Engineer: A loop tryptophan stands out at this site on purine nucleoside phosphorylase. The target sequence is: MQYVLISACLLGHPVRYDGRSAPRDHEVLARWRDEGRIVPVCPEVAGGMPIPRPPAEIEPGADAAAVLGGRARVMAVSGEDATVPFVHGAQLALAAARERGIRIAVLKEGSPSCGSGYVYDGSFSGQRQPGVGVTAQLLADAGVRVFSEWQWTEAAACLARLEAGDGL

The binder is an antibody Fv, starting from: VH: QVQLVESGGGVVQPGRSLRLSCAASGFTFKAYEMHWVRQAPGKGLEWVAVIANAGGTTYSVDSVKGRFTISRDNSKNTLFLQMNSLRAEDTAVYYCAKEGGYDSSGRVMDVWGQGTTVTVSS VL: QSVLTQPPSVSAAPGQKVTISCSGSSSKFENPDFSWYQQLPGTAPKLLIYDNDSRPSGIPDRFSGSKSGTSTTLGITGLQTGDEADYYCGTDDSRTDNVVFGGGTKLTVL

In silico complex, binder last:
């Protein structure tokens, strides 16, 4: 049985920067919960960020690869540098994935840690750009397929192929 | 300037099909979820459907499930609504709307098109 | 039936303040986040308020929003004749990602 790494806020855990959750009732999530295959993760909290915490964005003109490579920062709106806890949380998420042989993650879209289709542009203005979060990038670099909460059906199809021995 | 332009409305008989289009410009279309919202004559707003930024995952109001399909082509910056098995109660102005770029816990539609009219009558 | 209840109409004179209420059932909503939309006659809706009390760029500060439990209120001060419109509250069902609008409130400026 293949395990799946899922952002804790999507499971109803109140771990977002503002202390809220982002629960989603999708039939795939309900099925995977019943099968006992979910491994929850909140990389920001695991990496040492409090709840609540100031919102953070990857600095303007940079991406997650640059953050992981030590060439860019993740900045809180308060002006604090949050790079170390973000990178540490990403490493803990990867370690959790490796421990269970996880090949699929479903992560919260738009997060500077977990986004997989877009992130915010570092201006704290609500402007989105194509890109990935720090954890999503690290997992993808390690061969984990990363989906958002908008891609439950695609994630389920991917899992079915893995369990049938077809690969990704 | 963000702009959404709907097209494809018209007068059709019950049971027929229509396909609505929404041409988007002035923003990074593939980074945003997109919505259809309708308004029957003299009535309030009714949300119809949403599609994920990359496509694939959709949600819709129960009254249109199995009949309407929301889709998008990110290479052409275009949103679609395929409407099958049309009924009289589907008569409305159909608005295309862009999800807001705000980091909020709710769905917010910050830019709307001017709408296209669908009339279903026998 | 709308699960968000708004008064069908409100009225006030130019220069006055008006409030428009929107009530959700506590049995159907848990800590909802509200938005408000303005629809001028013959036009598409326009976002006024998001996240309960935030204004998009270009919306004057005489428009305000607040939240109490499962209810929200739109406040408009310094009423102008150009504010005559229909006003809709909206929220989402976080379990289903469906969006729900209130039934709308017609504001008349007399």
């Amino acid at each position: 049985m293949q395990y799946v790494l899922i952002s804790a806020c999507l499971l109803g855990h109140p771990v977002r920067y503002d202390g809220r959750s982002a629960p989603r009732d999708h039939e795939v999530l309900a099925r995977w919960r019943d099968e006992g295959r979910i491994v929850p993760v909140c990389p920001e909290v695991a990496g040492g960020m409090p709840i609540p915490r100031p919102p953070a964005e990857i600095e303007p003109g940079a991406d997650a690869a640059a953050v992981l490579g030590g060439r860019a920062r993740v900045m809180a709106v308060s002006g604090e540098d949050a790079t170390v806890p973000f990178v540490h949380g990403a490493q803990l998420a990867l370690a959790a994935a490796r421990e269970r042989g996880i090949r699929i993650a479903v992560l919260k879209e738009g997060s500077p840690s977990c986004g997989s289709g877009y992130v915010y542009d570092g201006s704290f203005s609500g402007q989105r750009q194509p890109g990935v979060g720090v954890t999503a990038q690290l997992l993808a670099d390690a061969g984990v397929r990363v989906f958002s909460e908008w891609q439950w059906t695609e994630a389920a199809a991917c899992l079915a192929r893995l369990e049938a021995g077809d690969g990704l | 300037q963000v702009q959404l332009v709907e097209s494809g409305g018209g007068v059709v008989q019950p049971g027929r099909s229509l396909r609505l289009s929404c041409a988007a410009s002035g923003f990074t279309f593939k980074a945003y979820e997109m919505h259809w919202v309708r308004q029957a004559p003299g009535k309030g707003l009714e949300w119809v459907a949403v599609i994920a930024n990359a496509g694939g995952t959709t949600y819709s109001v129960d009254s249109v499930k199995g009949r309407f399909t929301i889709s998008r082509d990110n290479s052409k910056n275009t949103l679609f609504l395929q409407m099958n098995s049309l009924r009289a109660e589907d008569t409305a102005v159909y608005y295309c709307a862009k999800e807001g770029g705000y980091d909020s816990s709710g769905r917010v539609m910050d830019v709307w098109g001017q709408g296209t009219t669908v009339t279903v009558s026998s | 039936q709308s699960v968000l209840t708004q008064p069908p109409s409100v009225s006030a004179a130019p220069g006055q303040k008006v409030t428009i209420s929107c009530s959700g059932s506590s049995s159907k909503f848990e800590n909802p986040d509200f938005s408000w939309y303005q629809q001028l006659p013959g036009t598409a809706p326009k976002l006024l308020i998001y996240d309960n009390d935030s204004r998009p760029s270009g919306i004057p500060d005489r428009f305000s929003g607040s939240k109490s439990g499962t209810s929200t209120t739109l406040g408009i001060t310094g009423l102008q004749t150009g504010d005559e419109a229909d006003y809709y509250c909206g929220t989402d069902d976080s379990r289903t990602d469906n969006v729900v609008f209130g039934g709308g409130t017609k504001l008349t400026v007399l």

Analyst: That tryptophan is W150, and several VH side chains rest against it. Target arginines R16, R20, R24 and R128 each pair with an acidic binder residue. Binder residues carry VH or VL here, unprefixed ones are the target's, and numbering is sequential along each chain. Every structure and outcome we discuss is predicted, with no binding measurements involved.

Engineer: Call the best design so far the template. Would VH G55->P make a stronger or a weaker candidate for binding?

Analyst: Stronger, by prediction, and it becomes the template. Neither residue at this CDR-H2 position keeps a target contact, so contacts don't explain the gain. Proline may stiffen the loop.

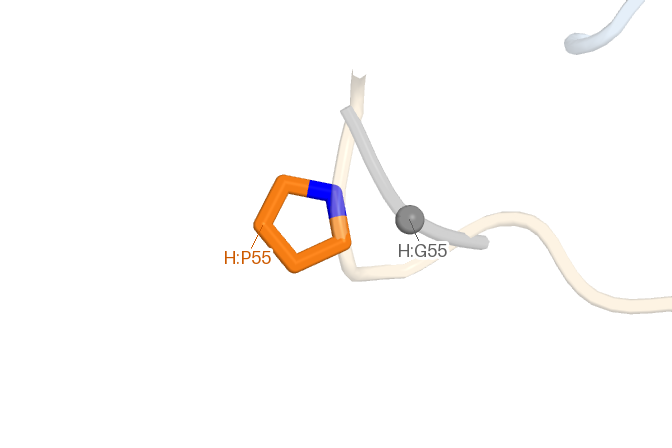
VH G55->P has no target residue near enough to draw; close-ups show old side chains in gray, new ones in orange and target residues in blue. Only one of the repeated predictions is pictured each time, with dashes for its possible hydrogen bonds; the text follows the consensus of the predictions, so the two can differ.

Engineer: Does VH R107->N with VL V99->P reduce affinity?

Analyst: Yes, predicted affinity falls sharply. In the template, VH R107 lies against W150, while VL V99 has no lasting contact. The variant can't be placed reliably, so its contacts are unknown. Shortening the arginine may uncover the tryptophan, or proline may distort CDR-L3.

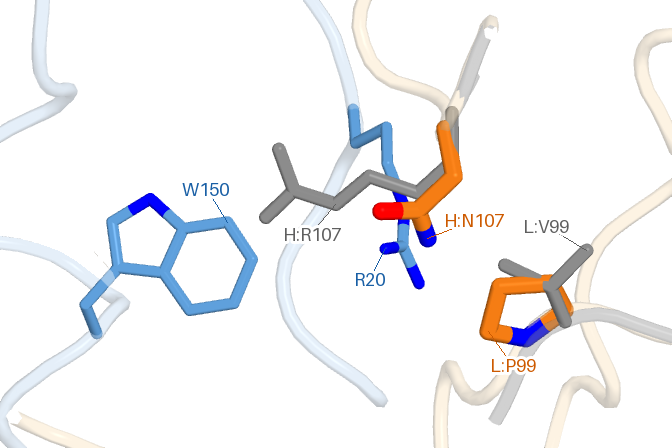
VH R107->N and VL V99->P, overlaid on the earlier pose, with target R20 and W150.

Engineer: Is VH E33->T with VH R107->G an upgrade or a downgrade?

Analyst: A large predicted downgrade, with no dependable pose. VH E33 forms a salt bridge with R128 and a hydrogen bond to W150, and both original residues pack against that tryptophan. The replacements lack their charge and reach, and either loss could be responsible.

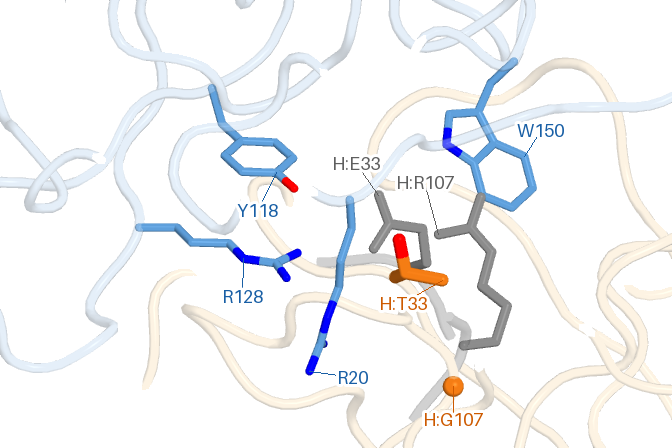
VH E33->T and VH R107->G with target R20, Y118, R128 and W150.

Engineer: Were the binder to carry VH A31->S and VL S94->D, how would it fare?

Analyst: Likely on par with the template, which stays. VH S31 keeps the backbone hydrogen bond to R128 and leans on Y118 instead of Q129. VL D94 turns a glancing contact with D25 into a bond between backbones. Further hydrogen bonds appear to Y17, R20 and R24, without a computed benefit.

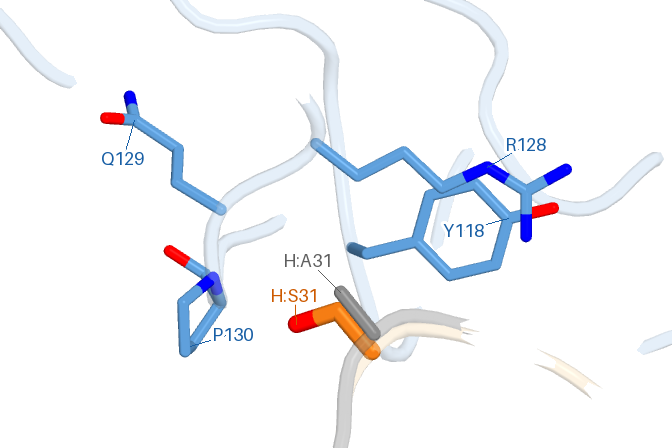
VH A31->S with target Y118, R128, Q129 and P130.

Engineer: Would VH A52->L with VL D97->E be a stronger or a weaker candidate?

Analyst: Stronger, the predictions suggest, and both are carried forward. VL D97 has no steady contact in the current template, whereas the longer glutamate hydrogen-bonds to H26, T153 and the backbone of W152 and T153. VH L52 meets Q151 where alanine met W150. The pose shifts, with VH N53 gaining a bond to the G117 backbone and VH E33 leaving W150. Glutamate's reach may help, but neither mutation is tested alone.

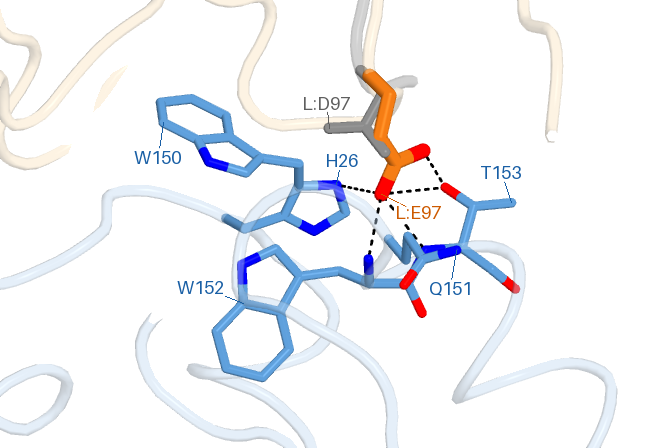
VL D97->E, with the old binder overlaid on the new pose, beside target H26 and W150 through T153.

Engineer: Does VH N53->R reduce affinity?

Analyst: Yes, by a wide predicted margin. The asparagine sits against G117 and hydrogen-bonds to its backbone. Arginine yields no trustworthy pose, plausibly because it is too long for such a close approach.

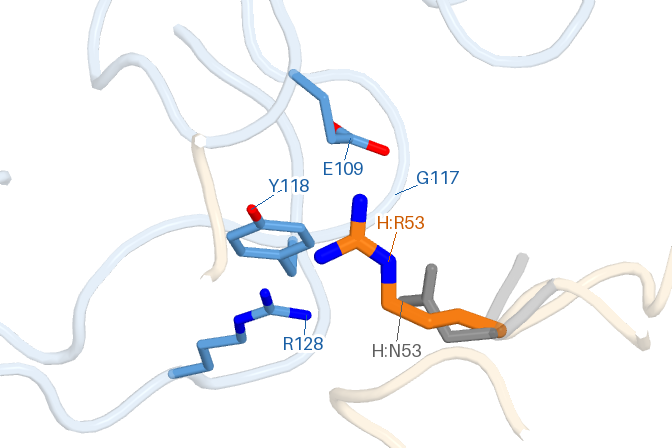
VH N53->R, overlaid on the earlier pose, with target E109, G117, Y118 and R128.

Engineer: For binding, is VH G106->Y an upgrade or a downgrade?

Analyst: A severe downgrade, as modelled. This CDR-H3 glycine only brushes R24 and W150, and the tyrosine variant has no reliable placement. There may be no room for a ring, or the loop may need a backbone shape that glycine adopts easily.

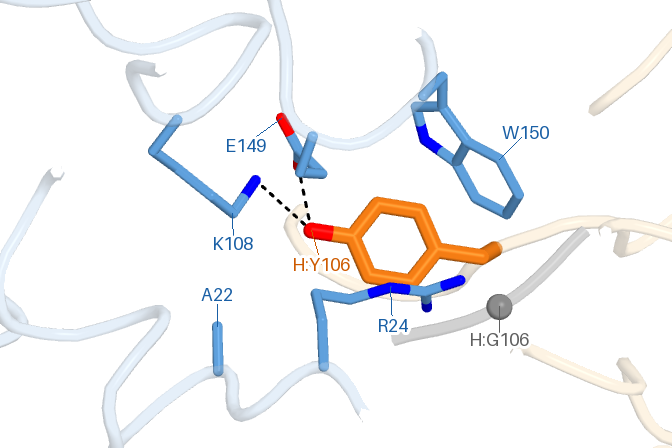
VH G106->Y with target A22, R24, K108, E149 and W150.

Engineer: With VL E30->Q and VL D92->S, how would the binder fare?

Analyst: Likely far worse than the template. VL Q30 removes a negative charge beside D25, but merely rests there, without glutamate's backbone hydrogen bond. VL S92 gives up the salt bridge to R24, and VL E97 loses its bonds to the target backbone. The missing bridge is a plausible cause, though this step doesn't isolate it.

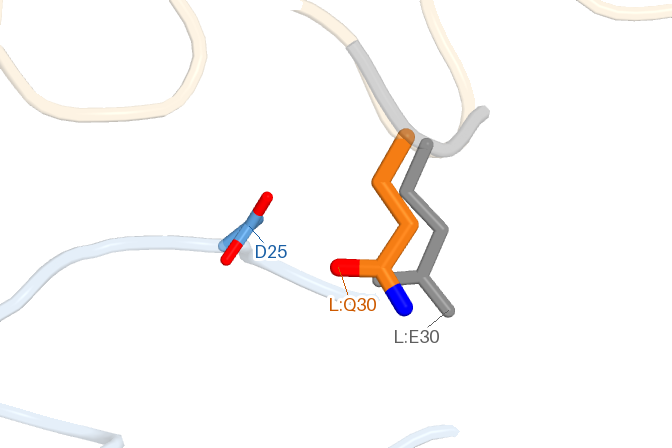
VL E30->Q, with the old binder overlaid on the new pose, beside target D25.

Engineer: Would VH Y32->R with VL P32->H be stronger or weaker?

Analyst: Much weaker, by prediction. VH Y32 lies against R128, and arginine keeps that contact while bringing two positive charges together. VL H32 settles against D25, which proline only grazes. Repulsion could explain the drop, although losing proline's rigidity might also matter.

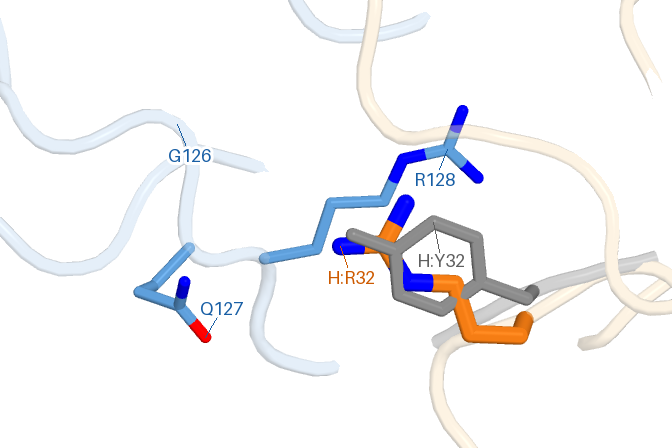
VH Y32->R with target G126, Q127 and R128.

Engineer: Does VH R107->M with VL E30->K reduce affinity?

Analyst: Yes, it is expected to. Methionine preserves the packing against W150, while VL K30 loses the backbone bond to D25 and hardly meets it, despite their opposite charges. The drop is milder than in the steps with asparagine or glycine at VH 107. That fits a need for length there, but the partner mutations differ.

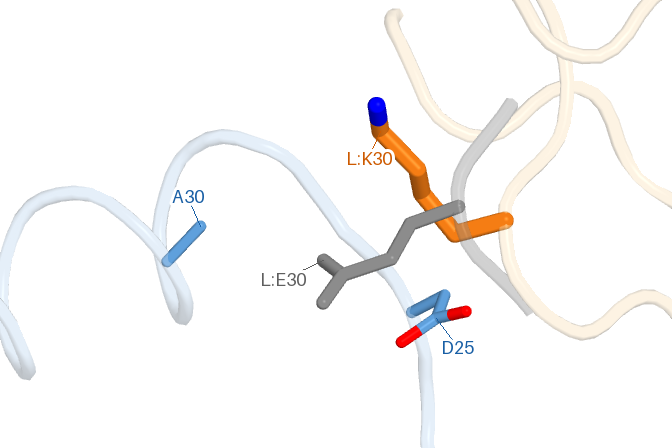
VL E30->K with target D25 and A30.

Engineer: Is VH N53->Y with VL F29->K an upgrade or a downgrade?

Analyst: A large computed downgrade. Tyrosine trades the G117 backbone bond for one to E109 and spreads over E109, G117 and Y118. The pose shifts, and VL E97 loses its bond to W152. VL 29 only skims D25 either way. Bulk at VH 53 may displace the binder, or the lost phenylalanine may be supporting CDR-L1.

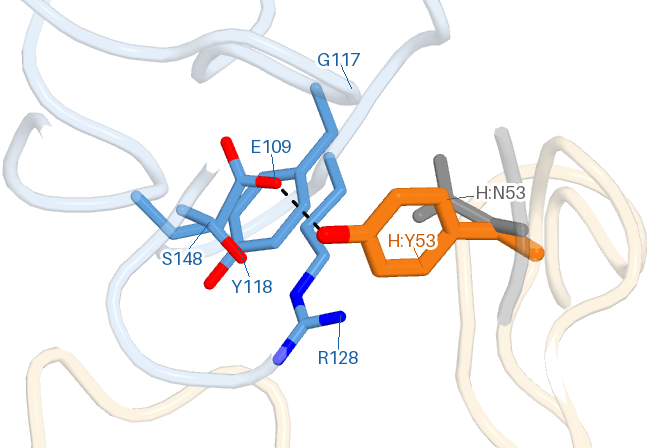
VH N53->Y with target E109, G117, Y118, R128 and S148.

Engineer: Were it to carry VH D103->L, how would it compare?

Analyst: Likely far worse. This CDR-H3 aspartate forms salt bridges with R16 and K108. Leucine packs against Y17 and Y120 and bonds to R16 through its backbone, but neutralizes neither charge. As the sole mutation, it suggests that charge pairing matters more here than hydrophobic contact.

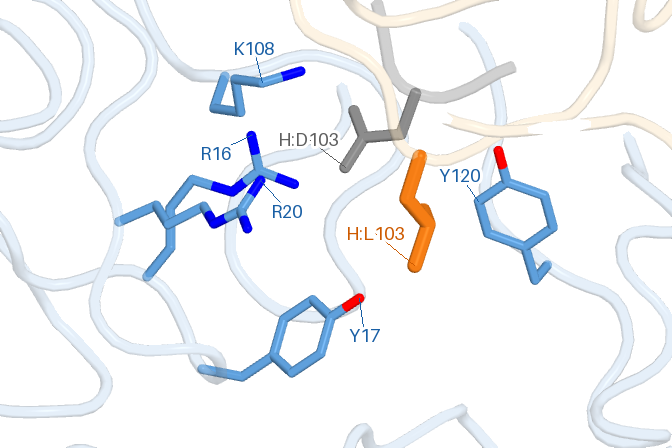
VH D103->L with target R16, Y17, R20, K108 and Y120.

Engineer: Would VH A31->K make a stronger or a weaker candidate?

Analyst: Far weaker in the predictions, with no settled pose. Alanine tucks against R128 and Q129, its backbone bonded to R128. Since serine is tolerated in an earlier pair, lysine is probably too long, or poorly charged for a place beside arginine.

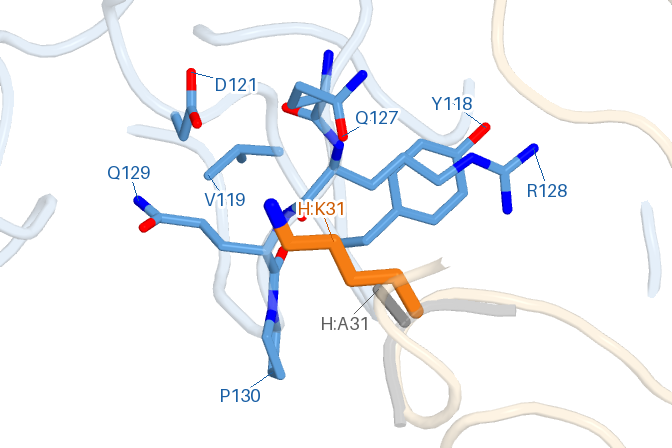
VH A31->K, overlaid on the earlier pose, with target residues including Y118, R128, Q129 and P130.

Engineer: Does VL P32->Y with VL S54->K reduce affinity?

Analyst: No, it raises predicted affinity, and both join the template. Tyrosine rests on D25 and hydrogen-bonds to it, where proline hardly reaches. VL K54 replaces a serine with no lasting contact and sits near R20, normally an unfavorable pairing. Yet VL D53 gains a salt bridge to R20, and VL D51 a backbone bond to it. VL S94 also bonds to the D25 backbone, while VL E97 loses its W152 bond. The credit can't be divided between the mutations.

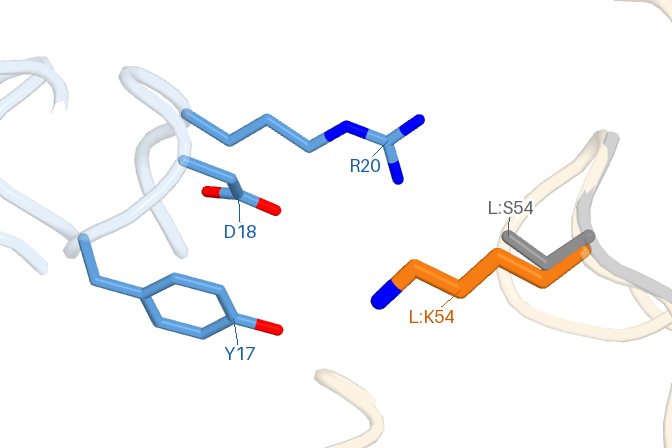
VL S54->K, with the old binder overlaid on the new pose, beside target Y17, D18 and R20.

Engineer: Is VH N53->L with VH Y102->F an upgrade or a downgrade?

Analyst: A steep predicted downgrade. Leucine touches G117 and Y118 but can't supply asparagine's hydrogen bond. VH Y102 packs against P55 and Y120 and bonds to E57, whereas phenylalanine shows only a backbone bond to Y120. Each mutation removes a polar group, and either loss may be costly.

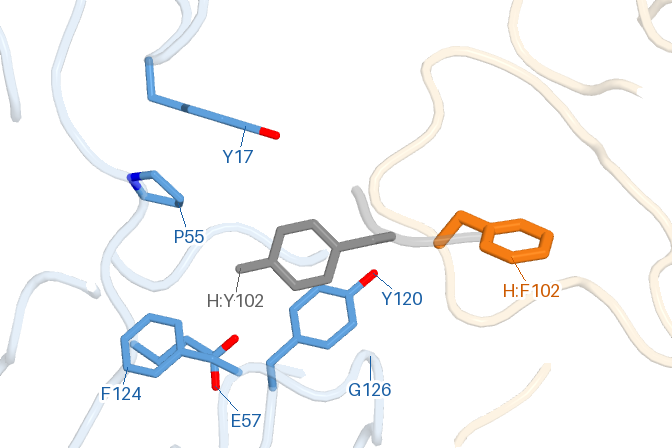
VH Y102->F with target residues including P55, E57 and Y120.

Engineer: How would a binder with VH E99->D and VL N31->G fare?

Analyst: Likely far worse than the template. Either acid at VH 99 only brushes R128, while glycine loses the contact of VL N31 with P23. VH Y102 also lets go of P55 and E57, despite new hydrogen bonds elsewhere. The original residues may help hold the loops in position.

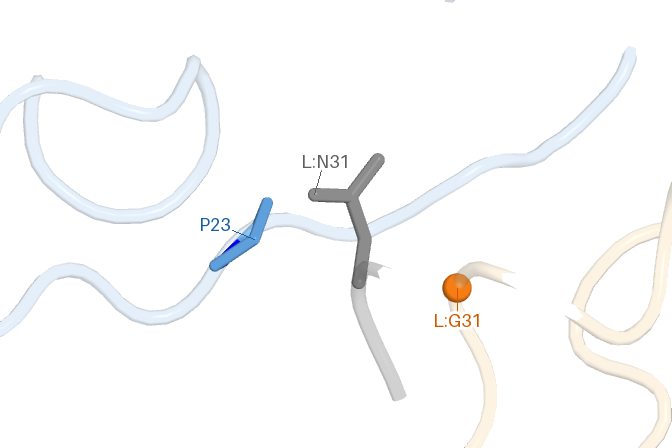
VL N31->G with target P23.

Engineer: Would VH Y102->T with VL R95->K be stronger or weaker?

Analyst: Weaker, as modelled. Threonine makes a backbone bond to Y120 but lacks the ring's packing and the E57 bond. Lysine exchanges arginine's salt bridge with D25 for faint contact with H26 and E27. VL Y32 and VL S94 also lose bonds to D25, and VL D53 its bridge to R20. Either mutation could contribute.

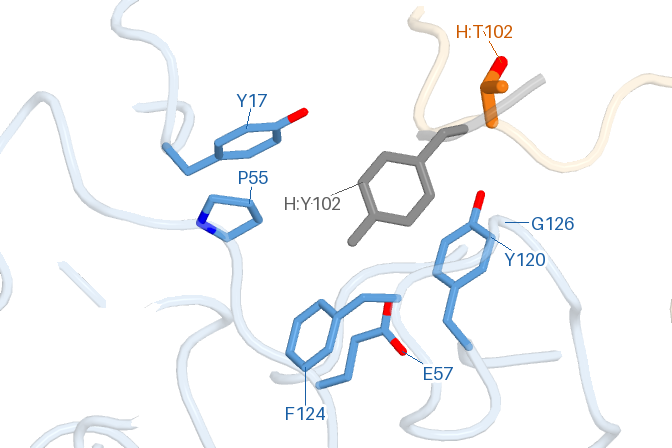
VH Y102->T with target residues including P55, E57 and Y120.

Engineer: Which design ranks highest overall?

Analyst: The one carrying VH G55->P, VH A52->L, VL P32->Y, VL S54->K and VL D97->E. It ranks far above the start, with a confidently predicted interface. Its sequence is: VH: QVQLVESGGGVVQPGRSLRLSCAASGFTFKAYEMHWVRQAPGKGLEWVAVILNAPGTTYSVDSVKGRFTISRDNSKNTLFLQMNSLRAEDTAVYYCAKEGGYDSSGRVMDVWGQGTTVTVSS VL: QSVLTQPPSVSAAPGQKVTISCSGSSSKFENYDFSWYQQLPGTAPKLLIYDNDKRPSGIPDRFSGSKSGTSTTLGITGLQTGDEADYYCGTDDSRTENVVFGGGTKLTVL

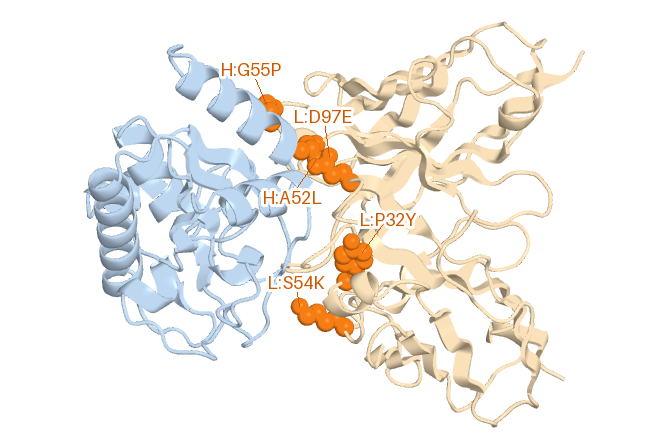
The whole final complex, with the target pale blue, the binder pale orange and side chains that differ from the start as orange spheres.

Engineer: So what does this target want from a binder?

Analyst: The predictions favor acids facing its arginines: VH D103 at R16, VH E33 at R128, VL D92 at R24 and VL D53 at R20. Of these, only VH D103 is tested alone. W150 appears to suit long or hydrophobic neighbors such as VH R107 and VH L52, which rests on it in the final complex.

They also favor well-placed polar groups: VH N53 at the G117 backbone, VH Y102 at E57, VL E97 at H26, and VL Y32 and VL R95 at D25. Most of that evidence comes from paired mutations. Proline is favored at VH 55, away from direct contact.

They argue against bulk at VH 31, VH 53 and VH 106, added positive charge beside R128, and hydrophobic replacements for side chains that form salt bridges or hydrogen bonds, even when those replacements gain packing.